Interviewer: What is the target, and where does the binder sit on it?

Designer: It is a Pseudomonas nucleotidyltransferase, possibly just one domain. A 68-residue helical minibinder lies against one of its helices and the preceding loop. Every structure and outcome here is computed; none is measured.

Interviewer: The target sequence is: MELAEFKDFLKSKPYSAVAEELIHKSSIHAFDSQKAYEDYKAPIKADHPHAHLVSIVGSANWKFSLNPDKNFRVFHEGSDIDIAIICADSYLKTWEELRRFHRDKYYSLGHSAQAALRRNGENVYSGFATPKWVPALTSELKRDHLKLTDKYSNKAVSYKQVNMMYFRNVAETIDYYVRSIRLANK

The starting binder is: SNKFDKFLDEFYDFLDKIEKKYGGNREIFLSLFFSELSRLRKKYGISYSRVRNLLSSFFSDLFFIFFS

Predicted complex (target, then binder):
Amino acid sequence: MELAEFKDFLKSKPYSAVAEELIHKSSIHAFDSQKAYEDYKAPIKADHPHAHLVSIVGSANWKFSLNPDKNFRVFHEGSDIDIAIICADSYLKTWEELRRFHRDKYYSLGHSAQAALRRNGENVYSGFATPKWVPALTSELKRDHLKLTDKYSNKAVSYKQVNMMYFRNVAETIDYYVRSIRLANK
Amino acid sequence: SNKFDKFLDEFYDFLDKIEKKYGGNREIFLSLFFSELSRLRKKYGISYSRVRNLLSSFFSDLFFIFFS
């Protein structure tokens, strides 16, 4: 798919319908076959048995970045593998850890760290979270998360860096990508 | 668990100890942090690229915390 076709697709129907199609794609740019993609997802699904969806998102899926700062940059050797996981358990566990850290530490932090925590809170309010943002070195949640991202950074993805995002449910996931599409279409 | 998991567990155990002792001294803490990271990478045979990925995933929030 060429960039012009991708841009036309982003405007072809309501943004929620575009977002839903993007996150459910089973033929994705980073993988040569649907079987290879499903084989890659299998251990991720096994690690997240309550997940409603495990999907590679971003340029690894649809070739072009929706981040407006990247101006539709093409998936390349230095690109990350972004994984969206719709799993209320993991989202809530991550939120609870972030809230605990905020409650325990917020007022002892400098201005920059407080701003980072507020930004993380806004993202959690918007329906997604990642243990990557837990700012405590000794957090078991953060340590387990780092083990998983290393496990998923394997031969199937040429050992690219893996990022994981936990979404509360399908509706929040769609809403996040509607905002991304809106920004990319400006 | 695999060698990365053992590496990470030992690194976290070390971080817990130095946070208690040197958490108030950013320069000493970061010096010990990177020194031990390098030692444990060699001990467990962890490639530079896996450590880079770890740092990229690990540091965005932690750097803000220590820089506060």
């Amino acid at each position: 798919m060429e960039l012009a076709e991708f841009k036309d697709f982003l405007k072809s129907k309501p943004y929620s319908a575009v977002a839903e199609e993007l996150i459910h794609k089973s033929s994705i740019h980073a993988f040569d076959s649907q079987k290879a993609y499903e084989d890659y997802k299998a251990p991720i699904k096994a690690d997240h048995p309550h997940a409603h969806l495990v999907s590679i998102v971003g340029s690894a899926n649809w070739k072009f970045s929706l981040n407006p700062d990247k101006n539709f940059r093409v998936f390349h050797e230095g690109s990350d593998i972004d994984i969206a996981i719709i799993c209320a358990d993991s989202y809530l566990k991550t939120w609870e850890e972030l809230r605990r850290f905020h409650r325990d530490k917020y007022y002892s932090l400098g201005h920059s760290a407080q701003a980072a925590l507020r930004r993380n809170g806004e993202n959690v309010y918007s329906g997604f979270a990642t243990p990557k943002w837990v700012p405590a070195l000794t957090s078991e949640l953060k340590r387990d998360h780092l083990k998983l991202t290393d496990k998923y950074s394997n031969k199937a993805v040429s050992y690219k860096q893996v990022n994981m995002m936990y979404f509360r449910n399908v509706a929040e996931t769609i809403d996040y990508y509607v905002r991304s599409i809106r920004l990319a279409n400006k | 668990s695999n060698k990365f998991d053992k590496f990470l567990d030992e690194f976290y155990d070390f971080l817990d100890k130095i946070e208690k002792k040197y958490g108030g001294n950013r320069e000493i803490f970061l010096s010990l942090f990177f020194s031990e990271l390098s030692r444990l990478r060699k001990k467990y045979g962890i490639s530079y690229s896996r450590v880079r990925n770890l740092l990229s995933s690990f540091f965005s929030d932690l750097f803000f915390i220590f820089f506060s």

What does that site offer?

Designer: The target exposes hydrophobic L137 and L146, positive R143 and K147, and negative D150, which the binder meets mainly with helices 1 and 3. Each variant is compared with the parent sequence, the best design so far.

Interviewer: What happens with L15K and F33A together?

Designer: A large predicted loss, with no reliable pose. L15, in binder helix 1, rests on the target's L137, and F33, in helix 2, grazes it. Adding charge and removing bulk probably spoil this hydrophobic cluster, though the two effects cannot be separated.

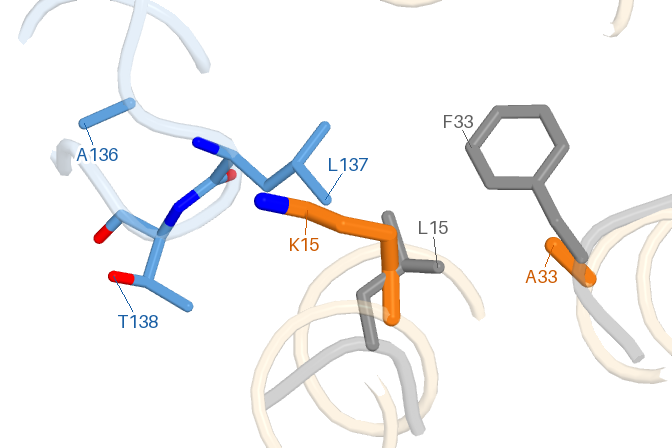
L15K and F33A overlaid on the parent's pose near target A136, L137 and T138, with old side chains gray, new ones orange and target residues blue. In every panel, a dashed line is a polar contact in that particular model; the description keeps to bonds found in a majority of the models.

Interviewer: And L8Q, in helix 1?

Designer: It is far inferior by the score. Leucine lies against the target's R143 and K147, whereas the glutamine variant cannot be placed confidently. Those long side chains have hydrocarbon stems, which presumably favor a nonpolar neighbor.

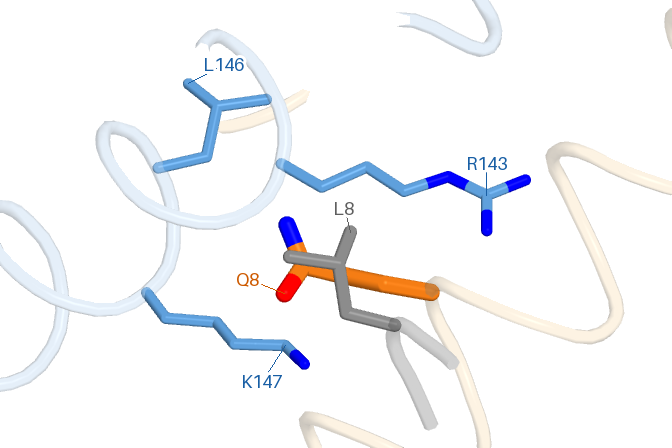
L8Q beside target R143, L146 and K147.

Interviewer: What about F4I?

Designer: The modelled interface deteriorates sharply, leaving no dependable pose. F4, early in helix 1, covers the target's K147 and D150. Isoleucine is also hydrophobic, so the ring's reach or flat shape may be what matters.

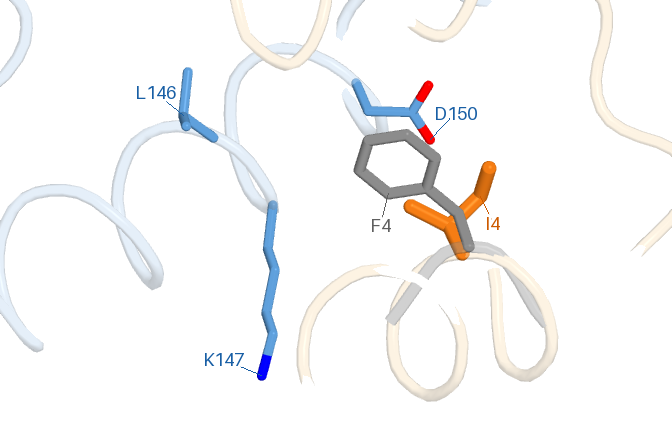
F4I overlaid on the parent's pose near target L146, K147 and D150.

Interviewer: How does D5Q fare?

Designer: It is much less likely to bind, by the model. D5, in helix 1, leans on the target's K147; with the longer, neutral glutamine, the binder's placement becomes uncertain. That single contact does not explain so large a drop.

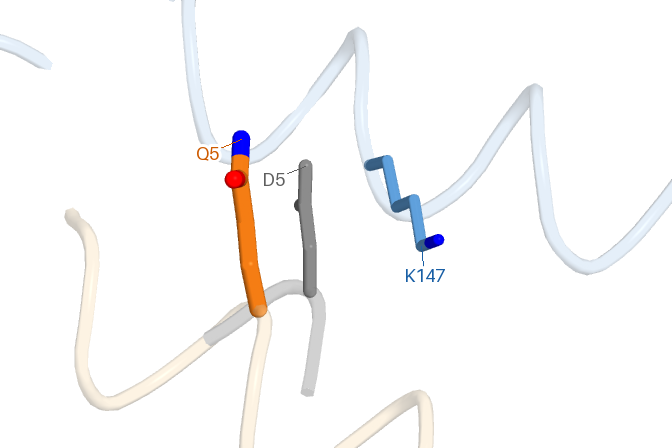
D5Q beside target K147.

Interviewer: And D5N?

Designer: A predicted gain, so it enters the parent sequence. Asparagine keeps the contact with target K147, and the binder's F64 picks up target A113. Both amides remove the charge, so length seems to be what separates them.

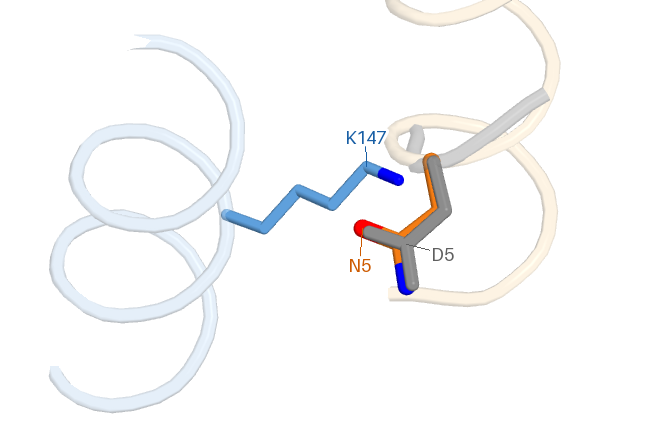
D5N beside target K147.

Interviewer: What does S57I do, in helix 3?

Designer: It is inferior by the score and is set aside. Serine only brushes the target's K142 and L146. Isoleucine settles against L146, as does the binder's Y12, so the contacts leave the loss unexplained.

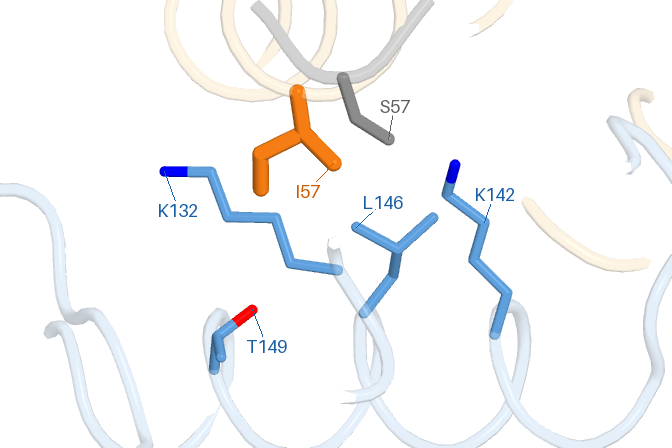
S57I among target K132, K142, L146 and T149.

Interviewer: What about L54V, S56R and D61S, all in helix 3?

Designer: The modelled interface improves, and all three are kept. The smaller V54 retreats from target L146, while R56 reaches a hydrogen bond with target Q161 where serine had no steady partner. S61 trades a salt bridge to target K142 for a hydrogen bond, stays against L137 and bonds to the P135 backbone. The binder's F64 gains target A116, while L15 loses L137. The new hydrogen bonds may help, but no edit can be credited alone.

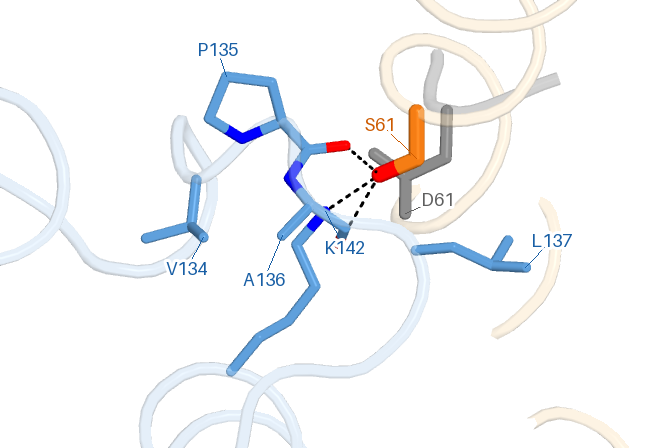
D61S near target V134, P135, A136, L137 and K142.

Interviewer: And L8K?

Designer: A large predicted loss, without a trustworthy pose. In this parent, leucine touches the target's R143, L146 and K147. Lysine probably sacrifices hydrophobic packing, as glutamine would, and brings positive charge beside two positive residues.

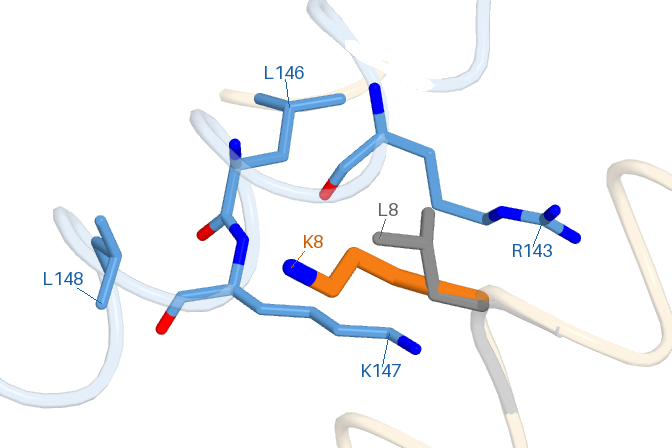
L8K overlaid on the parent's pose near target R143, L146, K147 and L148.

Interviewer: How about F63Q, late in helix 3?

Designer: The score is essentially unchanged, so the parent sequence stands. Phenylalanine skims the target's S112, A113 and A116, and glutamine holds no lasting contact. The ring apparently contributes little in this design.

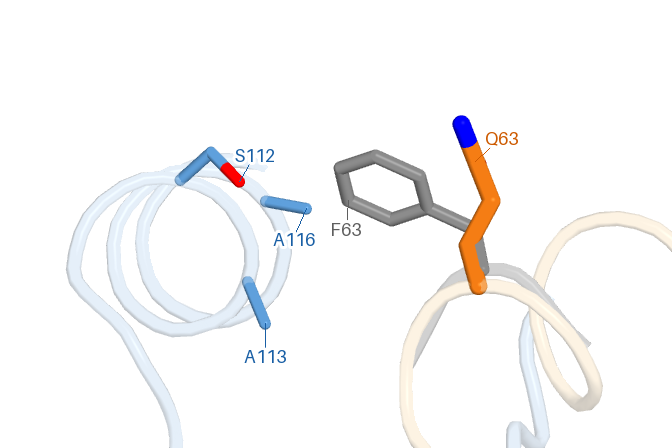
F63Q near target S112, A113 and A116.

Interviewer: What comes of F58L with F67N, in the same helix?

Designer: The variant is more likely to bind, by the model, and becomes the parent sequence. L58 preserves the packing on target L137 with less bulk, and the binder's L15 returns to L137. N67 forms a backbone-to-backbone hydrogen bond with target G110, where phenylalanine had no regular contact. That bond uses no side chain, and either edit could explain the gain.

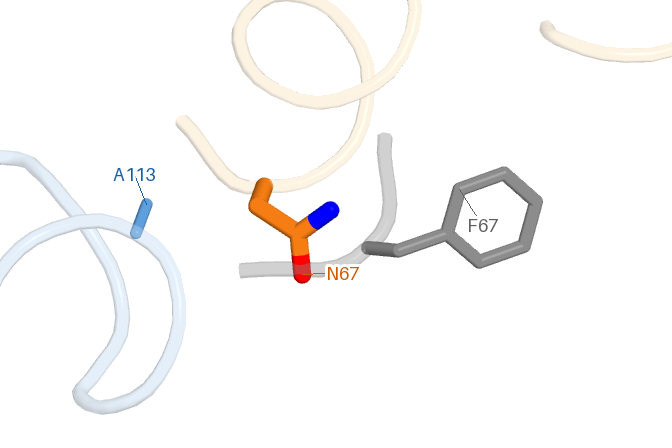
F67N near target A113.

Interviewer: And L8I with S60H?

Designer: The pair is superior by the score and carries forward. I8 remains hydrophobic, keeping target L146 and K147 but releasing R143. In helix 3, H60 lays its ring against target W133, where serine only grazed K132 and K142. The binder's Y12 gains a hydrogen bond to the target's L137 backbone, and E19 shifts from L137 to bond with T138. Meanwhile, binder S57 loses its packing on L146, and N67 its bond to G110. Ring packing is a plausible benefit, but neither edit is isolated.

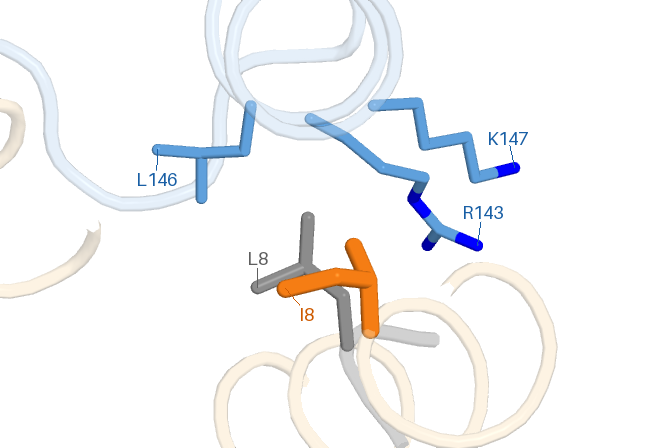
L8I beside target R143, L146 and K147.

Interviewer: What does K20P do?

Designer: It is about level by the score and is not adopted. Neither side chain at this helix 1 position steadily meets the target. Proline usually disrupts helices, but no clear cost shows here.

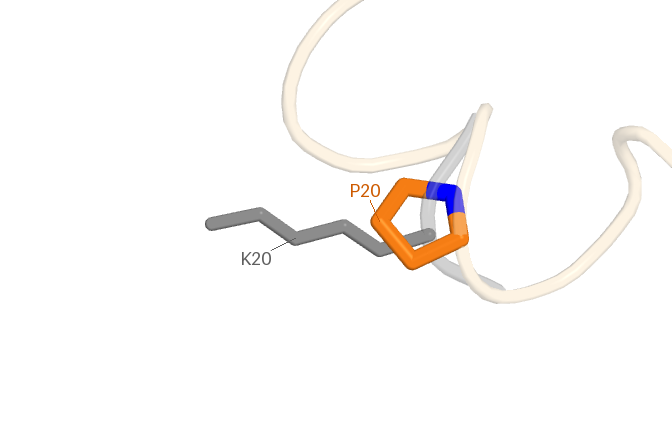
K20P, with no target residue close enough to draw.

Interviewer: And F29M, in helix 2?

Designer: There is no appreciable predicted change, so F29 stays. Its ring touches target L137, and methionine lets that contact go. Other binder residues around L137 may be enough.

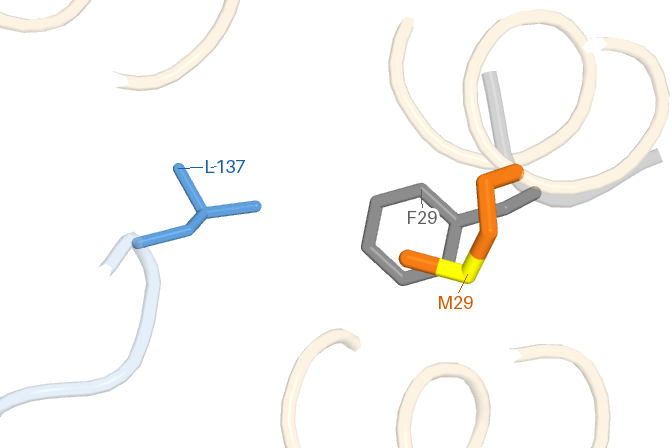
F29M near target L137.

Interviewer: What about N53T and R56Y, in helix 3?

Designer: The modelled interface deteriorates greatly, and the pose is no longer reliable. N53 lightly touches the target's S153 and Q161, while R56 forms a salt bridge with target D80 and both packs against and hydrogen-bonds to Q161. Tyrosine cannot supply that charge, a likely cause, though threonine may contribute.

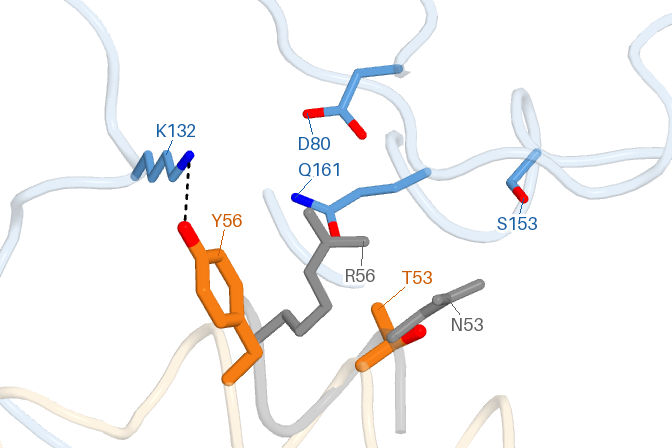
R56Y and N53T near target D80, K132, S153 and Q161.

Interviewer: How does R50A fare, in that same helix?

Designer: It is far less likely to bind, by the model. Arginine forms a salt bridge with target D150, which alanine scarcely reaches. The binder's E19, F33 and V54 also lose their packing on target T138, L137 and L146, respectively, suggesting that the bridge steadies the wider interface.

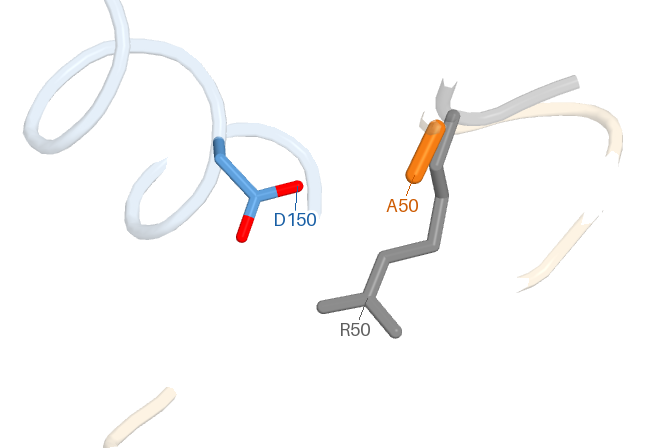
R50A beside target D150.

Interviewer: And S57I on the current parent sequence?

Designer: A predicted gain, and it is kept. Where serine makes only glancing contacts, isoleucine nestles against the target's K142, H145, L146 and T149, with its backbone hydrogen-bonded to K142. The binder's D16 gains packing on target T138, N53 bonds to T149, and R56 bonds to the V162 backbone. The same edit was a loss earlier, so intervening changes, perhaps the smaller neighbors V54 and L58, may make room for it.

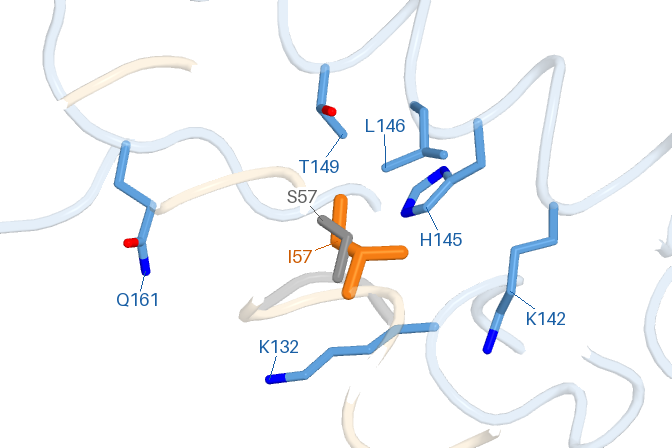
S57I among target K132, K142, H145, L146, T149 and Q161.

Interviewer: Which design is best overall?

Designer: That last variant, which is far superior to the start by the score and has a confidently predicted interface. It carries D5N, L8I, L54V, S56R, S57I, F58L, S60H, D61S and F67N.

Its sequence is: SNKFNKFIDEFYDFLDKIEKKYGGNREIFLSLFFSELSRLRKKYGISYSRVRNVLRILFHSLFFIFNS

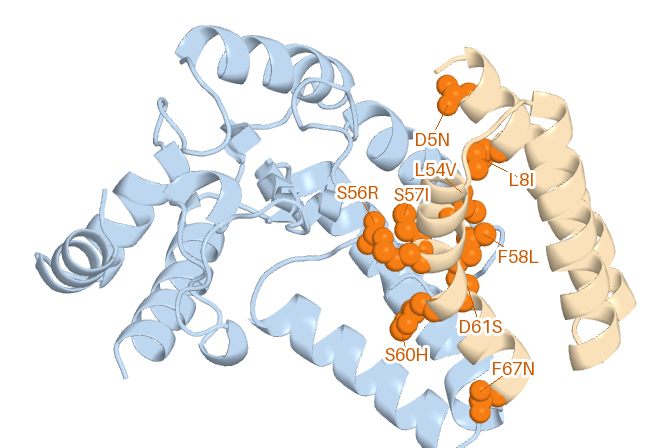
The final complex, with the target pale blue, the binder pale orange and side chains that differ from the start as orange spheres.

Interviewer: So what does this target want from a binder?

Designer: The predictions favor hydrophobic cover for the target's L137 and L146, from binder Y12, L15, V54 and L58, plus I57 once its surroundings suit it. Beside target K147, they favor a ring at binder position 4, a short polar residue at 5, and leucine or isoleucine at 8. Binder D9 pairs with target R143 and K147, and R50 with D150.

Along helix 3, the best design uses R56 and S61 to hydrogen-bond to target loops, H60 to meet W133, and F64 to pack among F101, L109 and L117, though their individual worth is untested. Binder positions 20, 29 and 63 tolerate the substitutions tried.

The predictions argue against glutamine or lysine at binder position 8, glutamine at 5, isoleucine at 4 and losing the R50 salt bridge. They also disfavor combining L15K with F33A, or N53T with R56Y.